Researcher: The target is a TetR C-terminal domain-containing protein from Hyphomicrobiales, possibly just one domain of it, and the binder is a nanobody.

Target: MSEKALLLEARLATLEYMLQRLYMITYASNKTPEETIRAAHSAILEKRRTERWPTKDPAQAALASGAFEDSFAEFLSGLELMLEDQGLLKK

Starting nanobody: QVQLVESGGGLVQAGGSLRLSCAASGFTLRRYKTAWYRQAPGKEREWVAAIWRVEGYTRYADSVKGRFTISRDNAKNTVYLQMNSLKPEDTAVYYCNVIARYGLLETDEYWGQGTQVTVSA

Predicted structure:
Amino acid sequence: MSEKALLLEARLATLEYMLQRLYMITYASNKTPEETIRAAHSAILEKRRTERWPTKDPAQAALASGAFEDSFAEFLSGLELMLEDQGLLKK
Amino acid sequence: QVQLVESGGGLVQAGGSLRLSCAASGFTLRRYKTAWYRQAPGKEREWVAAIWRVEGYTRYADSVKGRFTISRDNAKNTVYLQMNSLKPEDTAVYYCNVIARYGLLETDEYWGQGTQVTVSA
């Protein structure tokens, strides 16, 4: 991995973590029920299944759309681990 | 100590079904992303399916959509791959893969030893 790519990955990971913390604090402050949190996360991912990445190449579109959907799944997975560790979601 | 053990492979005729299992010990599967990969002789390993911890989120390679189903049994700490309508081109060694992310830059990747699936015409 090049130095530039490593630095970019570190910045993205930092932003994801800080946004996940913001969501956690928001859910805690609003006392959002566990069922509501899980339903919202599932709905976000379901919406991504129908979206297509804007490109002319069909193979590239399929690859990019999959990567986009997966990025949401990774973000929400990390958020749910954080919520679980803080007692806002059951294990 | 983390271990992933695949099982359920074998010889089956085209159109048949198999269910592969990936049993984990040393960690809890539901906390992480689990994927199935396969490798046919002389080919690069290819991704088949994945299941994330977010409930209901699964993904499949186009070549297996509608035929394969990935699922997780949290009580048994096991991930499954149900393979239906099998074709000779599904013949490969199937591997279970878990990606664990710790901190900002630390990512661990674990593989099982594989289970052979052979689909005869």

What is the site like?

Modeller: It is mostly helical and rich in acidic residues, including Glu69, Asp70, Glu74, Glu80, Glu84 and Asp85, with nonpolar patches at Leu45, Ala73 and Leu81. The nanobody meets it mainly through CDR1 and CDR2. Numbering is sequential along each chain, with no antibody scheme. All structures and binding effects here are computed, not measured.

Researcher: With the starting design as template, is Arg53Lys in CDR2 an upgrade for binding?

Modeller: Yes, it's a predicted upgrade. The binder's Arg53 lies against the target's Ser77, Glu80 and Leu81 and pairs with Glu84. Lysine pairs with Glu74 instead and touches Ser77, Gly78 and Leu81. The pose shifts, bringing the binder's Val54 against Glu80 and Leu81, so the gain may reflect the whole loop reseating. This mutant becomes the template.

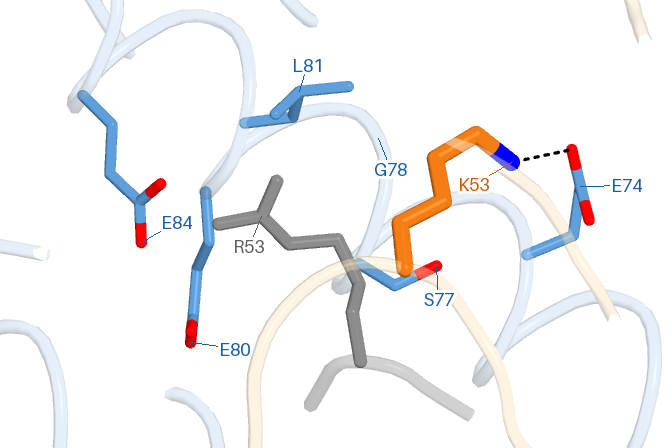
Arg53Lys near the target's Glu74, Ser77 and Glu84, with the old side chain gray, the new one orange and target residues blue. Here and below, any dashes link polar atoms that lie close in one sampled model; the text counts only contacts that most of the models share.

Researcher: How would you classify the effect of Arg59Tyr, in CDR2, on affinity?

Modeller: Strongly detrimental, as predicted. Arg59 rests against the target's Gly66, Glu69 and Asp70, forming a salt bridge with Asp70. The tyrosine mutant cannot be placed reliably, perhaps because this acidic patch needs a positive partner.

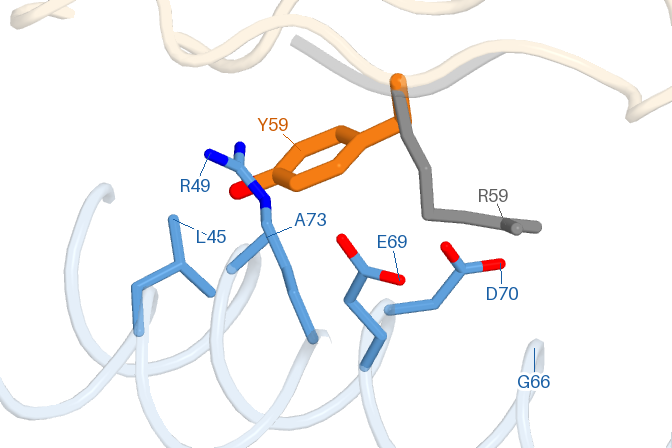
Arg59Tyr laid onto the template's pose, near the target's Gly66, Glu69 and Asp70.

Researcher: Judge Arg31Lys in CDR1: does binding drop?

Modeller: Yes, predicted binding drops. Both side chains touch the target's Leu81, but only arginine bridges to Asp85. Lysine keeps the charge, so arginine's longer reach probably matters.

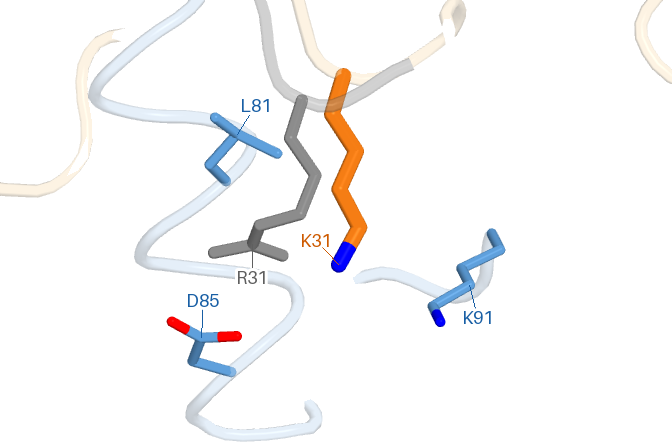
Arg31Lys near the target's Leu81 and Asp85.

Researcher: Is Arg59Asp an upgrade?

Modeller: No, it's predicted to be a large downgrade, with no dependable pose. Aspartate replaces the binder's partner for Asp70 with a negative charge, which that residue and Glu69 would likely repel.

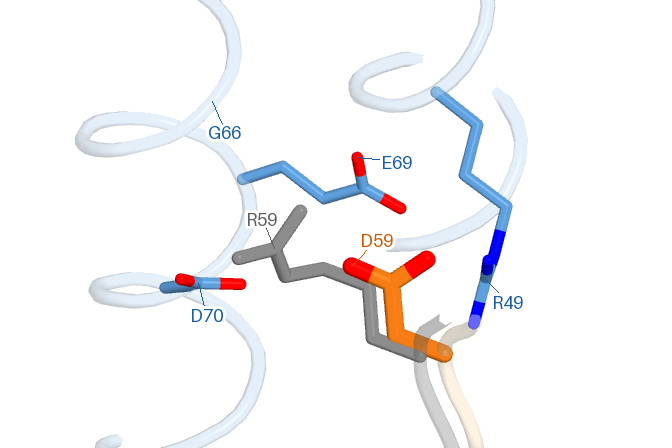
Arg59Asp near the target's Gly66, Glu69 and Asp70.

Researcher: Is Arg30Met, in CDR1, enhancing, neutral or detrimental?

Modeller: Strongly detrimental to modelled affinity. Arg30 forms a salt bridge with the target's Glu84, which uncharged methionine cannot supply. The mutant's placement is uncertain, suggesting that this pair helps anchor CDR1.

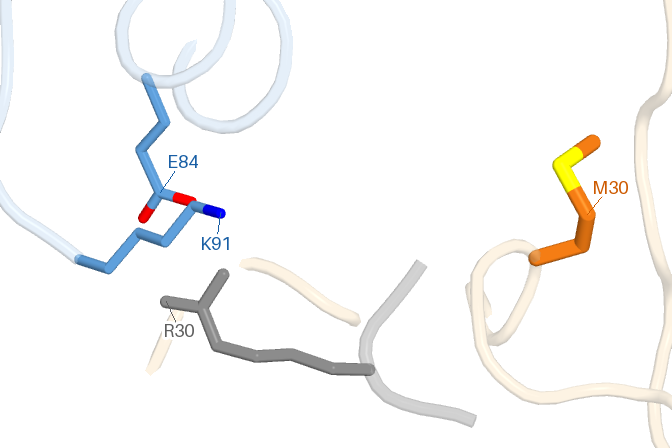
Arg30Met laid onto the template's pose, near the target's Glu84 and Lys91.

Researcher: Does binding drop with Lys53Ser/Leu105Phe?

Modeller: Yes, it's expected to drop. Serine hydrogen-bonds to the target's Ser77 but gives up lysine's Glu74 bridge and its contacts with Gly78 and Leu81. In CDR3, Leu105 touches the target's Ala10, whereas phenylalanine finds no lasting partner. The pose also moves, and neither substitution can be blamed alone.

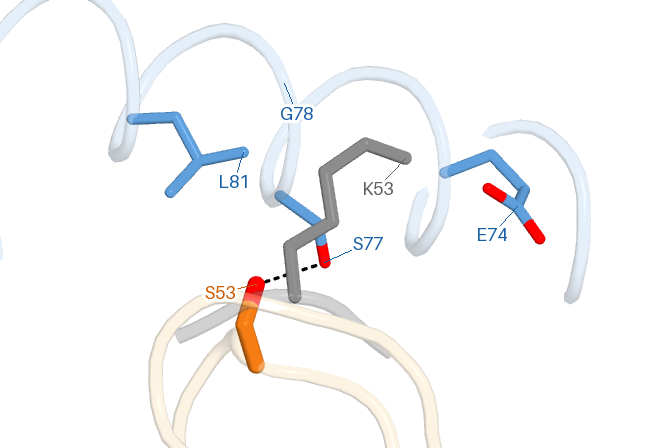
Lys53Ser near the target's Glu74, Ser77, Gly78 and Leu81.

Researcher: Does Arg31Trp/Leu104Glu improve on the template?

Modeller: No, it's a large predicted downgrade, without a trustworthy pose. Tryptophan cannot replace the salt bridge to the target's Asp85, and glutamate puts a charge where CDR3's Leu104 meets the ring of the target's Tyr17. Either could be responsible.

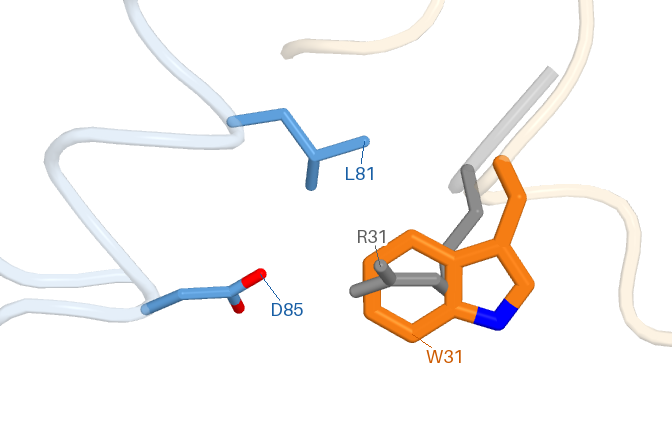
Arg31Trp near the target's Leu81 and Asp85.

Researcher: How do you classify Lys33Asp/Tyr57Phe?

Modeller: Strongly detrimental in the prediction, and the binding mode is unresolved. CDR1's Lys33 only grazes the target's Glu74, but aspartate would bring a like charge near it. CDR2's Tyr57 lies along Leu45, Ala73, Leu76 and Ser77 and hydrogen-bonds to Glu80, and phenylalanine lacks its hydroxyl. The two effects can't be separated.

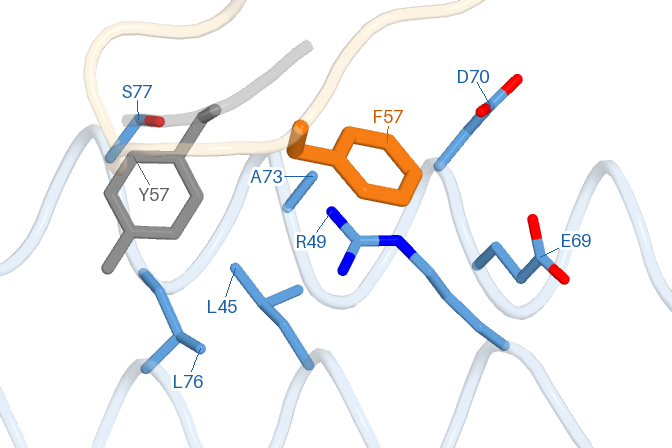
Tyr57Phe near the target's Leu45, Ala73, Leu76 and Ser77.

Researcher: Judge Leu104Ile: does binding fall?

Modeller: No, predicted binding holds about steady. Isoleucine, similarly sized and nonpolar, keeps the contact with the target's Tyr17. As the pose shifts, the binder's Lys33 takes over the Glu74 bridge from Lys53. The template keeps leucine.

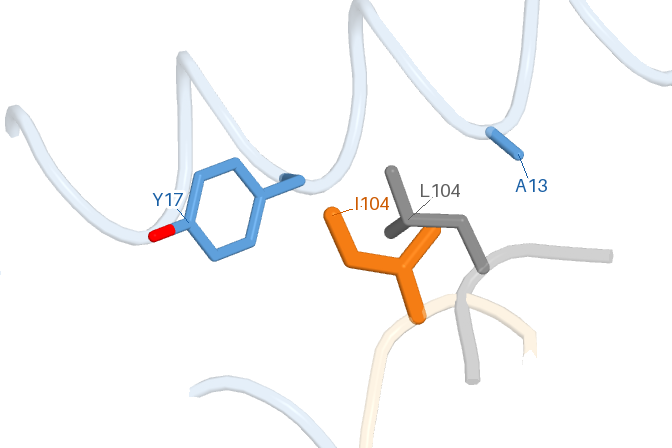
Leu104Ile near the target's Ala13 and Tyr17.

Researcher: Is Tyr57Phe/Arg59Ser an upgrade?

Modeller: No, it's modelled as a large downgrade, with no reliable placement. It removes both the hydroxyl that can bond to the target's Glu80 and the charge that pairs with Asp70. Losing Arg59 might suffice, given the earlier mutants, so phenylalanine's own effect remains unclear.

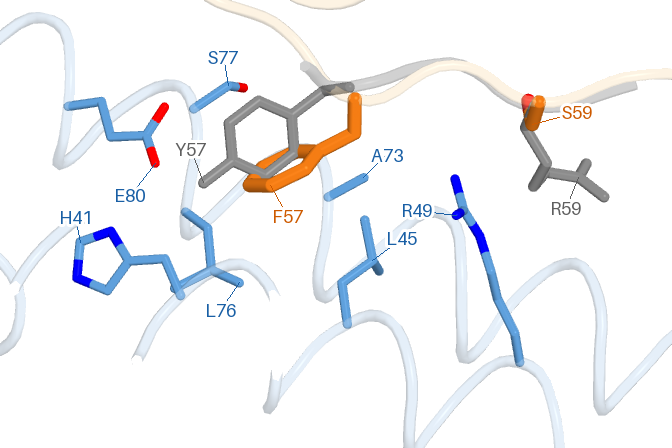
Tyr57Phe/Arg59Ser near the target's Leu45, Arg49, Ala73 and Glu80.

Researcher: What effect does Val54Leu, in CDR2, have on affinity?

Modeller: A detrimental one, by prediction. Valine sits against the target's Ser77, Glu80 and Leu81, while leucine meets Ala73, Leu76 and Glu80 in a shifted pose. The binder's Trp52 loses Asp70 and Lys53 loses Glu74, so the extra bulk may be displacing the loop.

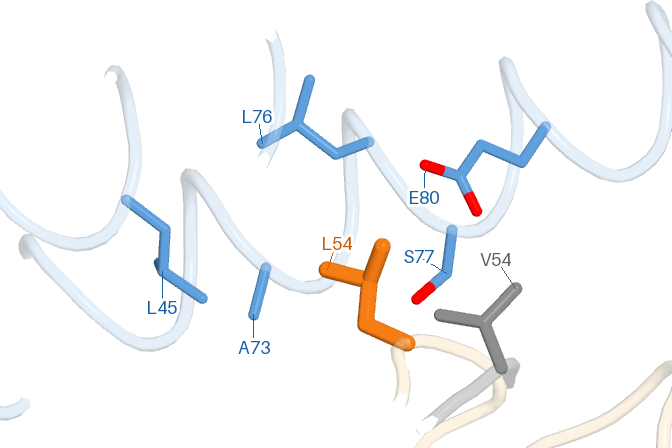
Val54Leu near the target's Ala73, Leu76 and Glu80, with the old binder laid onto the new pose.

Researcher: Does binding drop with Val54Ser/Glu55Asn?

Modeller: No, predicted binding climbs. Serine keeps valine's contacts with the target's Glu80 and Leu81 and adds a hydrogen bond to Glu84. The binder's Glu55 only brushes Glu80, whereas asparagine settles against it and Ser77. A small hydrogen-bond donor and one less negative charge both plausibly suit this acidic surface, though their shares are unknown. Both enter the template.

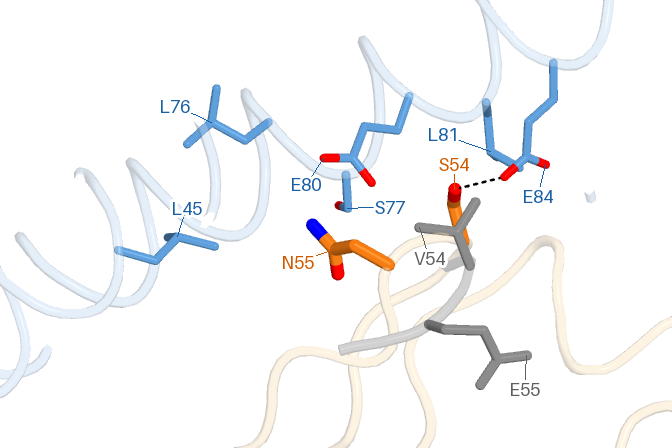
Val54Ser/Glu55Asn near the target's Ser77, Glu80, Leu81 and Glu84.

Researcher: Is Trp52Tyr, in CDR2, an upgrade over that template?

Modeller: Yes, it's a computed upgrade. Both rings lie against the target's Asp70, Ala73 and Glu74, but tyrosine leaves Ser77 and hydrogen-bonds to Asp70 instead of Glu74. The binder's Lys33 gains a bridge to Asp70 and Arg59 a hydrogen bond to Gly66's backbone, although Lys53 loses Glu74. The smaller ring may let its neighbours fit better. Tyr52 is carried forward.

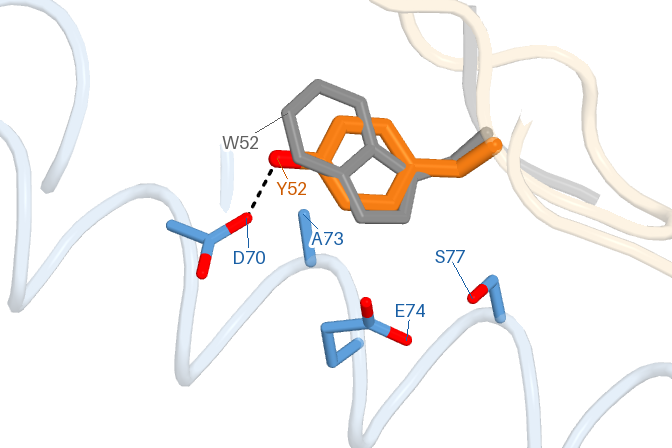
Trp52Tyr near the target's Asp70, Ala73, Glu74 and Ser77.

Researcher: How would you classify Tyr57Gln?

Modeller: Detrimental to predicted affinity. In this template, Tyr57 lies against the target's Leu45, Arg49, Glu69 and Ala73, hydrogen-bonding to Arg49, Glu69 and Leu45's backbone. Glutamine only touches Leu45 and bonds to Ser42, apparently too little to replace the ring and hydroxyl.

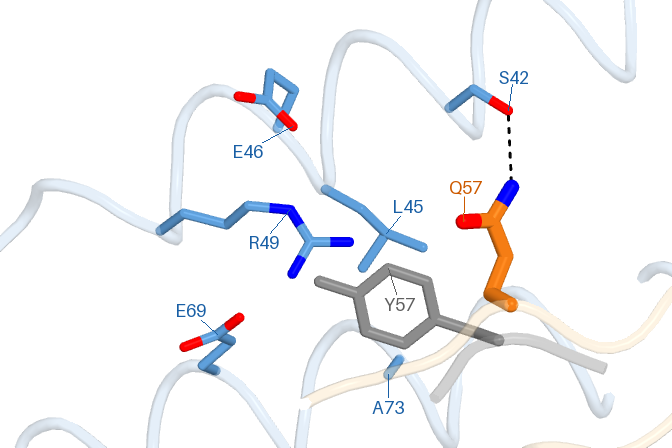
Tyr57Gln near the target's Ser42, Leu45, Arg49 and Glu69.

Researcher: Judge Tyr57Leu: does binding drop?

Modeller: Yes, it's predicted to drop sharply. Leucine retains only the contact with the target's Leu45, and the binder's Asn55 loses Ser77 and Glu80. Glutamine's milder loss suggests that hydrogen bonding matters here alongside size.

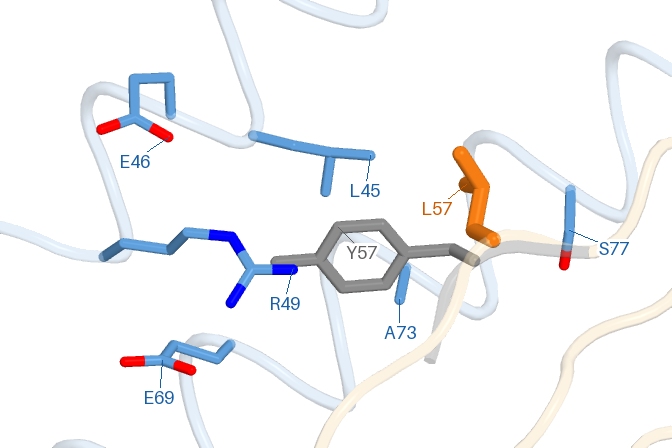
Tyr57Leu near the target's Leu45, Arg49, Glu69 and Ala73.

Researcher: On the current template, is Arg59Asp an upgrade?

Modeller: No, it's again a large predicted downgrade. Arg59 now bridges to the target's Glu69, bonds to Gly66's backbone and touches Asp70. Aspartate loses all of this and sits close to Glu69, so repulsion probably adds to the cost.

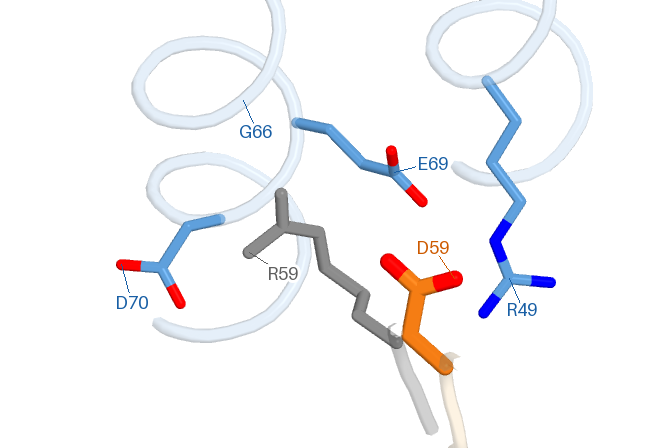
Arg59Asp near the target's Arg49, Gly66, Glu69 and Asp70.

Researcher: Which design comes out best overall?

Modeller: The one carrying Trp52Tyr/Arg53Lys/Val54Ser/Glu55Asn, all in CDR2. Its predicted binding is far better than the starting design's, with moderate confidence in the interface.

Final nanobody: QVQLVESGGGLVQAGGSLRLSCAASGFTLRRYKTAWYRQAPGKEREWVAAIYKSNGYTRYADSVKGRFTISRDNAKNTVYLQMNSLKPEDTAVYYCNVIARYGLLETDEYWGQGTQVTVSA

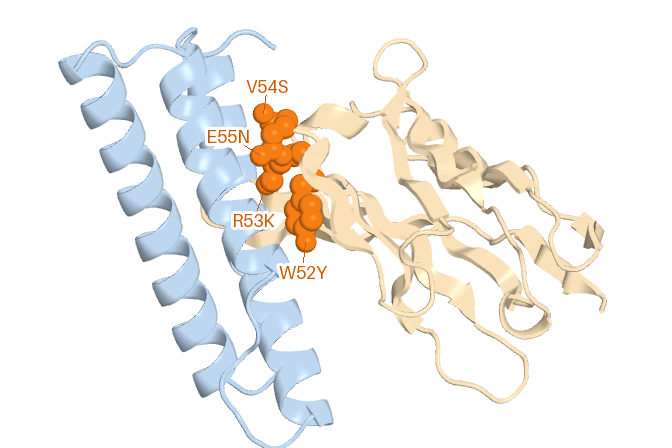
The final complex, with the target pale blue, the binder pale orange and side chains that differ from the start as orange spheres.

Researcher: So what does this target want from a binder?

Modeller: The predictions favor positive side chains facing its acidic residues: the binder's Arg30 at Glu84, Arg31 at Asp85, Lys33 at Asp70 and Glu74, and Arg59 at Glu69. They favor tyrosine at binder positions 52 and 57, combining ring contact with hydrogen bonds, and lysine at 53, against the target's Ser77 and Gly78. The small, neutral, polar pair Ser54 and Asn55 suits the target's Glu80 and Glu84, while leucine or isoleucine serves at 104, against Tyr17.

They disfavor removing the charge at binder positions 30 or 59, shortening Arg31 to lysine, enlarging 54 to leucine, replacing Tyr57 with glutamine or leucine, and placing a negative charge opposite the target's Glu69 and Asp70.